A tryptophan on a strand of the target, a nuclease, offers its broad ring to a nanobody amid a surface rich in charged side chains. Every structure and binding outcome described here is a computer prediction, not a measurement.

The target sequence is: MYEYKIKEVVQTVDGDTVDVILDLGFNMFKKERIRLNGIDAPESRTLDTEEKMFGLEAKEFLGRRMAECQNLWVATEKDGKYGRMLGDIWCGAICINEEMVKRGYAWKYDGGKKTKNFDTLRALRVKS

The starting nanobody is: EVQLVESGGGLVQPGGSLRLSCAASGFSVDDYTMSWVRQAPGKGLEWIGRIYFYGSIKYNPSLKSLVTISRDNSKNTLYLQMNSLRAEDTATYYCARAGDLFNENLVIWGQGTTVTVSS

A model of the two together, with the target as the first chain:
């Protein structure tokens, strides 16, 4: 398990994928694309108008949440199946992956069958 | 009201095993990332491991062979199994919940349970 401060958020790709610059120490930095572990966000590039709306909102929330954070860091691992970097993004002691689910921007996902129940997301957003 | 209550500590002989419990109330343990942390007398905090809200478990590499984290969602309880205990494992053991913007508390700690490894 490798943990890094995030020096900069380059862009939010969608509600579960972000491009960042990791601080490796020793004034060394690396751009990485991070897939957020444990969540599945609605697609922001789809013909399904409802899913697209939820996906763009998830993308915007993730980007804003990270930009507001003063102590942004990530615990990373490599995904051997797809060769991408997986991560749990933290703002201090708050896990942003977890926050995405609790705020109604993503579904909890453990690698099983994806189910896209937008009513679940809607209900969580009314609470917030 | 959110609470974490650790239990199961006590005196144990070197080489022994012990299972600590962290009973949670006011939230579901499978909805939050949870951690075990310990503090030996006169020392700083040492992270033992965490279980993420989605079920993945990560350990401190130096302790990975000695401990196992699990949870029982039906009992809303987090566990720490410790094996082959040594005198250096004498500490107060805490469970902690990751912060949450919906609650006023950013991190919730239990009061701790003390493990003493001595012959």
């Amino acid at each position: 398990m490798y943990e890094y401060k995030i020096k900069e958020v380059v862009q939010t790709v969608d509600g579960d994928t972000v491009d960042v610059i990791l601080d490796l120490g020793f004034n060394m930095f690396k751009k990485e694309r991070i897939r957020l572990n444990g969540i599945d966000a609605p697609e922001s590039r789809t013909l399904d108008t409802e899913e697209k709306m939820f996906g763009l909102e998830a993308k915007e929330f993730l980007g804003r949440r990270m930009a507001e954070c003063q102590n942004l860091w990530v615990a990373t691992e490599k995904d051997g199946k797809y060769g991408r970097m997986l991560g749990d993004i933290w703002c201090g002691a708050i896990c942003i992956n977890e926050e995405m689910v609790k705020r109604g921007y993503a579904w909890k996902y453990d690698g099983g069958k994806k189910t896209k129940n937008f009513d679940t997301l809607r209900a969580l957003r009314v609470k917030s | 009201e959110v609470q974490l209550v650790e239990s199961g500590g006590g005196l144990v002989q070197p080489g022994g095993s012990l299972r600590l419990s962290c009973a949670a109330s006011g939230f579901s343990v499978d909805d939050y990332t949870m951690s075990w942390v310990r503090q030996a007398p006169g020392k700083g905090l040492e992270w033992i491991g965490r279980i993420y809200f989605y079920g993945s478990i990560k350990y401190n590499p130096s302790l990975k062979s000695l401990v196992t984290i699990s949870r029982d969602n039906s009992k809303n309880t987090l566990y720490l199994q410790m094996n082959s205990l040594r005198a250096e494992d004498t500490a107060t053991y805490y469970c902690a919940r990751a912060g949450d913007l919906f609650n006023e508390n950013l991190v919730i700690w239990g009061q701790g349970t003390t493990v003493t490894v001595s012959s």

Residues are numbered sequentially along each chain, not by an antibody scheme. That tryptophan is target W90, and binder T33, Y52 and A98, from CDR1, CDR2 and CDR3 respectively, rest against it.

What happens when the binder takes F53→D in CDR2 and L101→Y in CDR3? The pair is computed to be unfavorable. F53 originally lies against target I39, N97, E98 and K108, and L101 against target I94 and E99. The variant cannot be placed reliably. An aspartate near acidic E98 may be the trouble, but neither mutation is isolated.

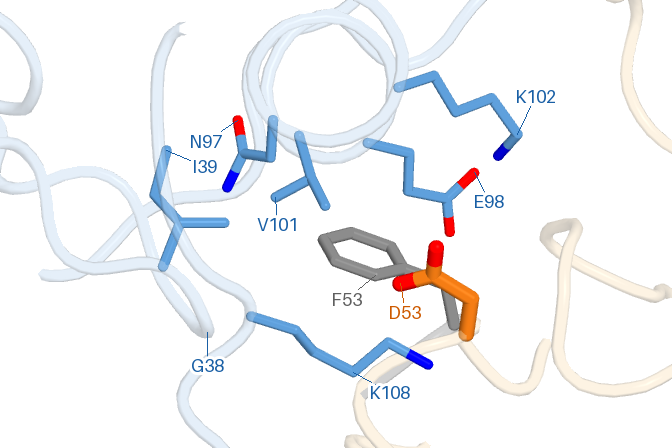
F53→D near target I39, N97, E98 and K108, with the old side chain gray, the new one orange and target residues blue. Each close-up shows one of several predicted models, with close polar atoms joined by dashes; only those that persist from model to model count as bonds in the text.

How does D30→G in CDR1 compare with the start? It is computed to be favorable and gives the best design so far. The hydrogen bond to target K108 uses the backbone, so glycine keeps it. Elsewhere, binder R50 gains contact with target W90, and binder F102 with target K127, perhaps because a more flexible loop lets the nanobody settle differently.

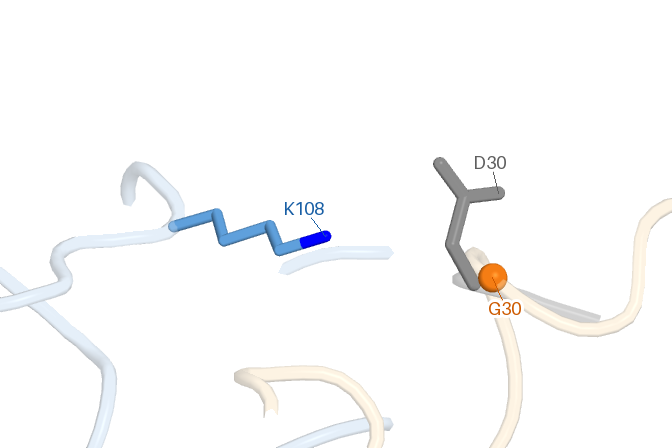
D30→G beside target K108.

With G30 carried forward, what if two CDR2 tyrosines change through Y52→T and Y54→S? The result is computed to be strongly unfavorable. Y52 hydrogen-bonds to target D88 and W90 and touches C95, while Y54 hydrogen-bonds to target N37 and D88 and covers G38. No dependable arrangement emerges for the variant, whose shorter side chains probably cannot deliver their hydroxyls as far.

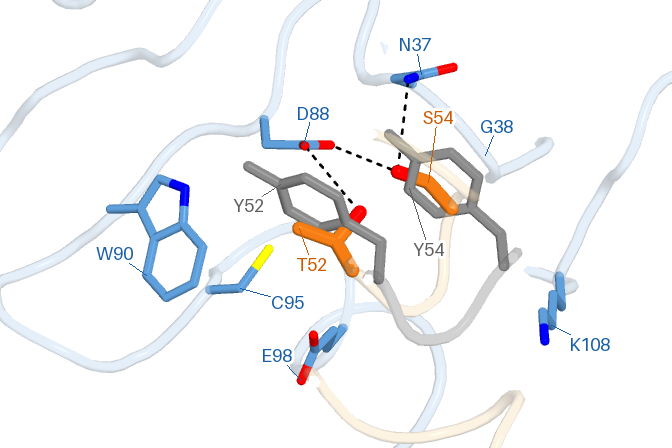
Y52→T and Y54→S with target N37, G38, D88, W90 and C95.

And Y54→S alone? This too is computed to be strongly unfavorable, leaving the nanobody's position uncertain. A hydroxyl by itself seems insufficient: the tyrosine ring likely supplies both packing surface and the reach to target N37 and D88.

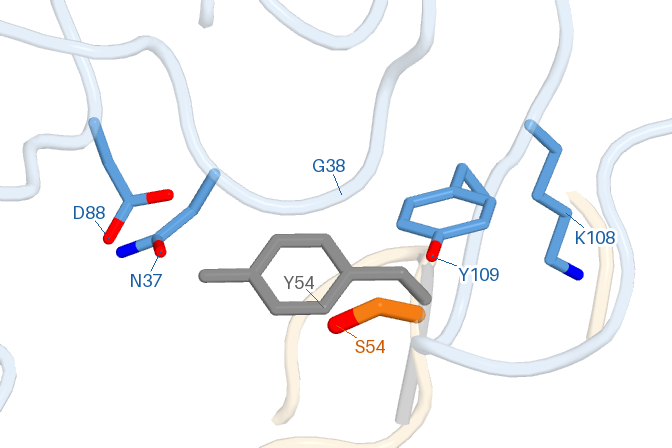
Y54→S, laid onto the earlier design's pose, with target N37, G38 and D88.

What does exchanging one ring for another, F53→H, do? The exchange is computed to be highly unfavorable. Phenylalanine nestles among target I39, N97, E98 and K108, whereas the histidine variant has no trustworthy placement. Histidine is smaller and more polar, which suggests that this patch prefers a broad hydrophobic face.

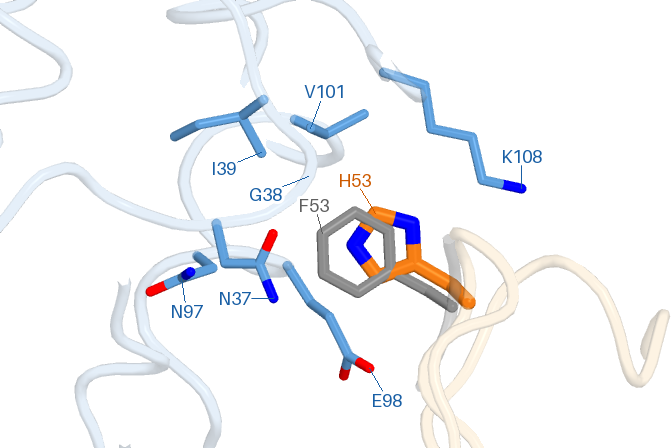
F53→H among target I39, N97, E98 and K108.

How do T33→R in CDR1 and Y52→L in CDR2 fare? Together they are computed to be very unfavorable. T33 touches target W90 and hydrogen-bonds to target E98 through both backbone and side chain, and Y52 bonds to target D88 and W90. Arginine may crowd this spot and leucine has no hydroxyl, but the new contacts are too uncertain to tell.

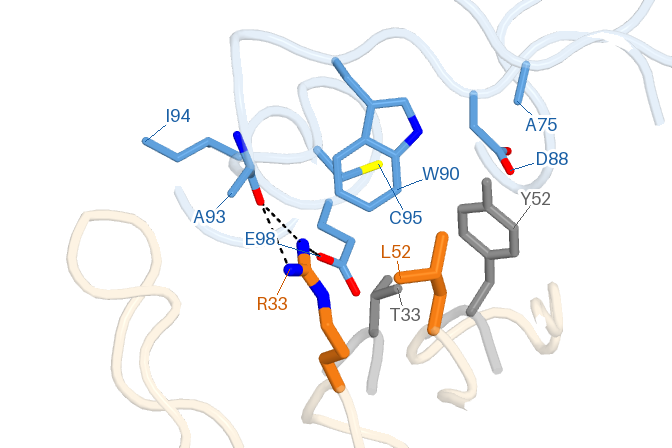
T33→R and Y52→L with target D88, W90, C95 and E98.

What about L101→Y with N105→G, both in CDR3? This variant is computed to be strongly favorable and becomes the best design so far. Where leucine touches only target E99, tyrosine also lies against target R103 and hydrogen-bonds to it. Binder position 105 merely grazes the target before and after, and binder F102 loses target K127. Spanning two residues of the target helix plausibly helps, although glycine may contribute by reshaping the loop.

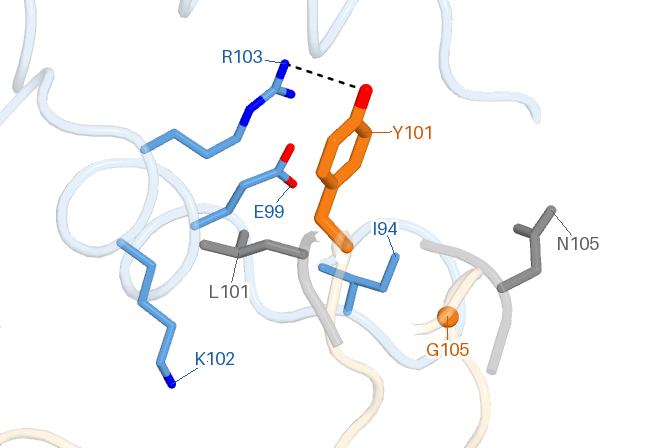
L101→Y and N105→G near target I94, E99, K102 and R103.

What if the same positions now take Y101→E and G105→I? The combination is computed to be strongly unfavorable, and no reliable complex is obtained. Glutamate could in principle pair with target R103, but it gives up the ring and brings negative charge toward target E99. Isoleucine might also crowd target A93 and I94, which glycine only brushes.

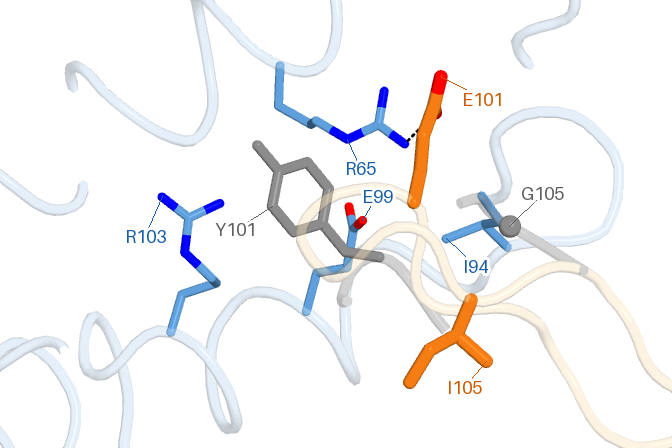
Y101→E and G105→I with target R65, I94, E99 and R103.

How does the design respond to Y52→T with Y101→F? The change is computed to be highly unfavorable. Threonine removes the ring lying against target D88, W90 and C95, and phenylalanine removes the hydroxyl that can bond to target R103. The variant's geometry is uncertain, and the two effects cannot be separated.

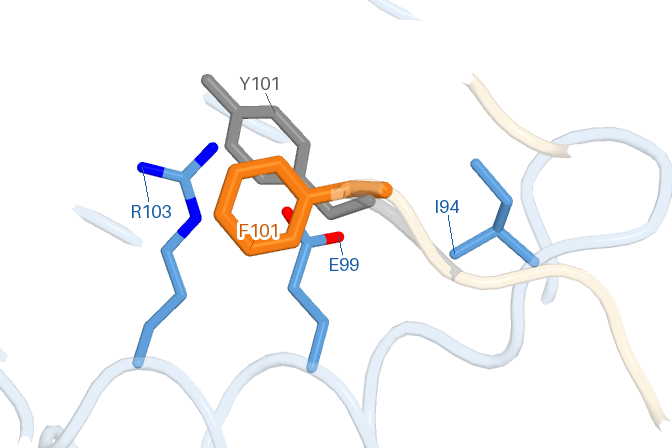
Y101→F near target I94, E99 and R103.

What follows from placing a charge in CDR2 with Y54→D? The mutation is computed to be very unfavorable. Tyrosine's hydrogen bonds to target N37 and D88 give way to an unresolved interface. Like serine, aspartate is probably too short, and D88 may also repel it.

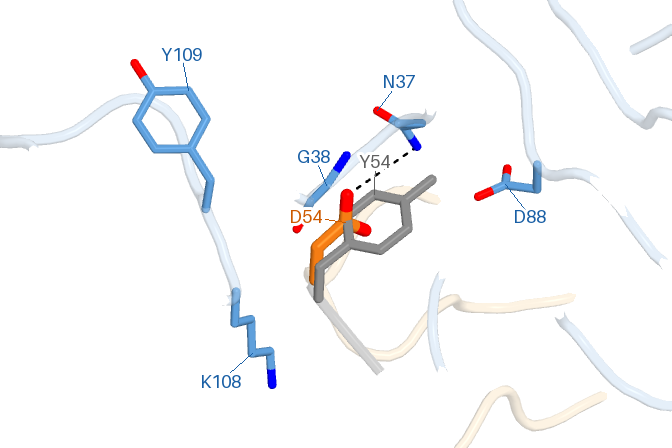
Y54→D with target N37, G38 and D88.

What do two arginines bring, K58→R in CDR2 and F102→R in CDR3? The pair is computed to be favorable, and both join the best design so far. R58 keeps the salt bridge to target E77 and now packs against that residue instead of target M1. Binder R102 gives up phenylalanine's packing with target K102 and R103 and sits near the like charge of K102. A closer fit to E77 may help, but the contacts suggest no benefit from R102.

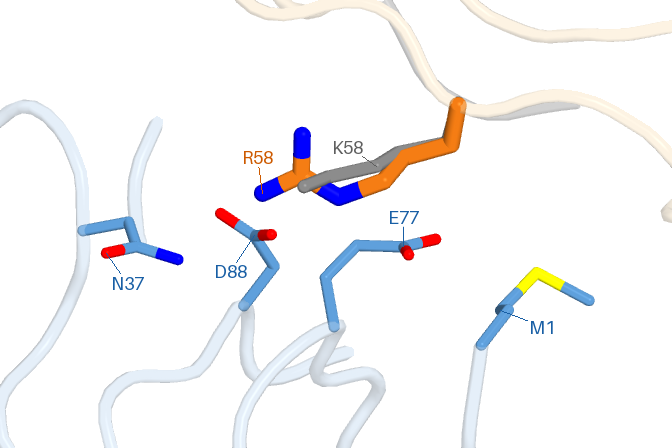
K58→R with target M1 and E77.

What happens if leucine returns through Y101→L? The reversal is computed to be strongly unfavorable. Leucine retains target E99 and picks up I94, but loses R103. Because binder G105 stays, this variant isolates position 101. Tyrosine shows no hydrogen bond to R103 in the best design so far, so its advantage probably lies in packing against that arginine.

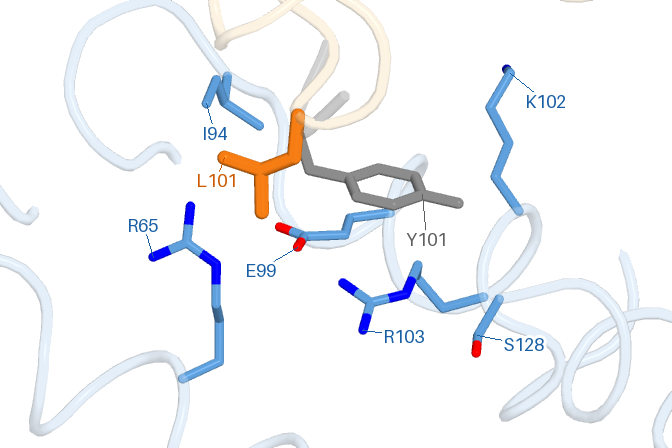
Y101→L near target I94, E99 and R103.

Where does Y52→L with Y101→F leave the design? This variant is computed to be unfavorable. Leucine still touches target D88 but loses the hydrogen bonds and the packing with target W90 and C95. F101 keeps target E99 and R103 and adds K102, while binder F53 trades packing with target K108 for C95. The losses at position 52 look the likelier cause, though they are not isolated here.

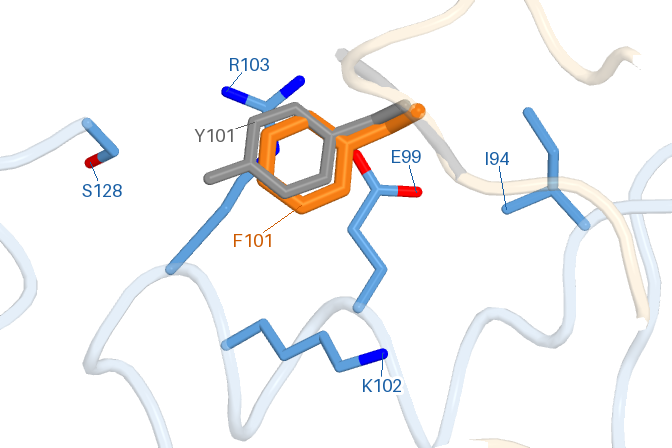
Y101→F with target E99, K102 and R103.

What does Y52→S do by itself? It is computed to be unfavorable. Serine makes no lasting contact where tyrosine meets target D88, W90 and C95, and binder R50 also slips off W90. The tyrosine thus appears to support a neighbor's contact as well as making its own.

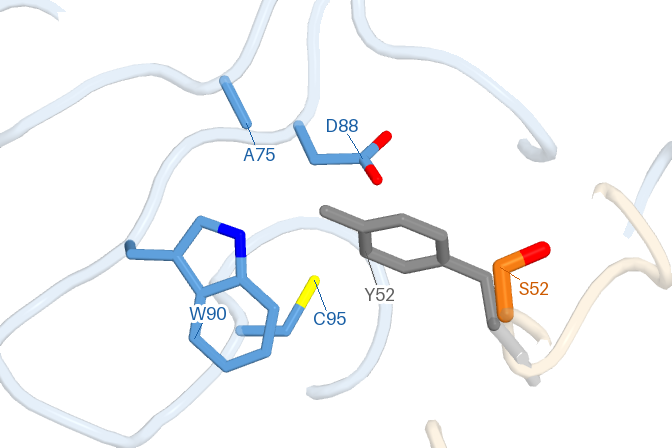
Y52→S with target A75, D88, W90 and C95.

How do Y54→L and R58→K fare together in CDR2? They are computed to be strongly unfavorable. K58 preserves the salt bridge to target E77. Leucine loses the hydrogen bonds to target N37 and D88, keeps G38, and shifts toward I39, N97, E98, V101 and K108. Despite some gains elsewhere, including a salt bridge from binder D100 to target K102, CDR1 loses contacts with target K108, K102 and W90. New packing seems a poor substitute for tyrosine's directional bonds.

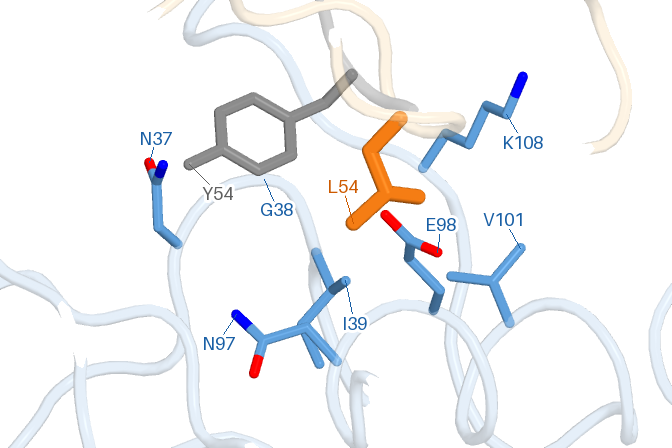
Y54→L among target N37, G38, I39, N97, E98 and K108.

The best design overall carries D30→G, K58→R, L101→Y, F102→R and N105→G. It is computed to be strongly favorable relative to the start, with a confidently predicted interface.

Its sequence is: EVQLVESGGGLVQPGGSLRLSCAASGFSVGDYTMSWVRQAPGKGLEWIGRIYFYGSIRYNPSLKSLVTISRDNSKNTLYLQMNSLRAEDTATYYCARAGDYRNEGLVIWGQGTTVTVSS

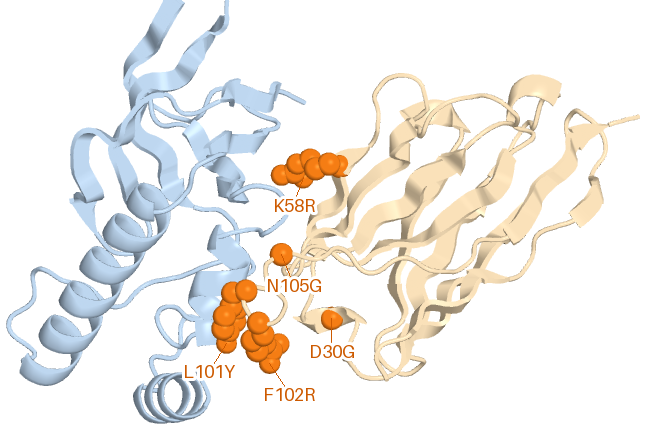
The whole final complex, with the target pale blue, the binder pale orange and side chains that differ from the start as orange spheres.

The predictions favor a binder with an aromatic CDR2: tyrosine at 52 for target D88 and W90, hydrophobic phenylalanine at 53 for the patch around target I39, and tyrosine at 54 to reach target N37 and D88. In CDR3 they favor a ring at 101 spanning target E99 and R103, with tyrosine the best supported choice. Binder T33 and the backbone bonds from G30, D31 and G99 complete the modelled core, with glycine preferred to aspartate at 30. A positive side chain at 58 pairs with target E77, although R58, R102 and G105 are supported only as members of pairs. The changes to avoid, on these predictions, are small or aliphatic replacements for the tyrosines, a polar residue at 53, and probably acidic side chains facing target D88, E98 or E99.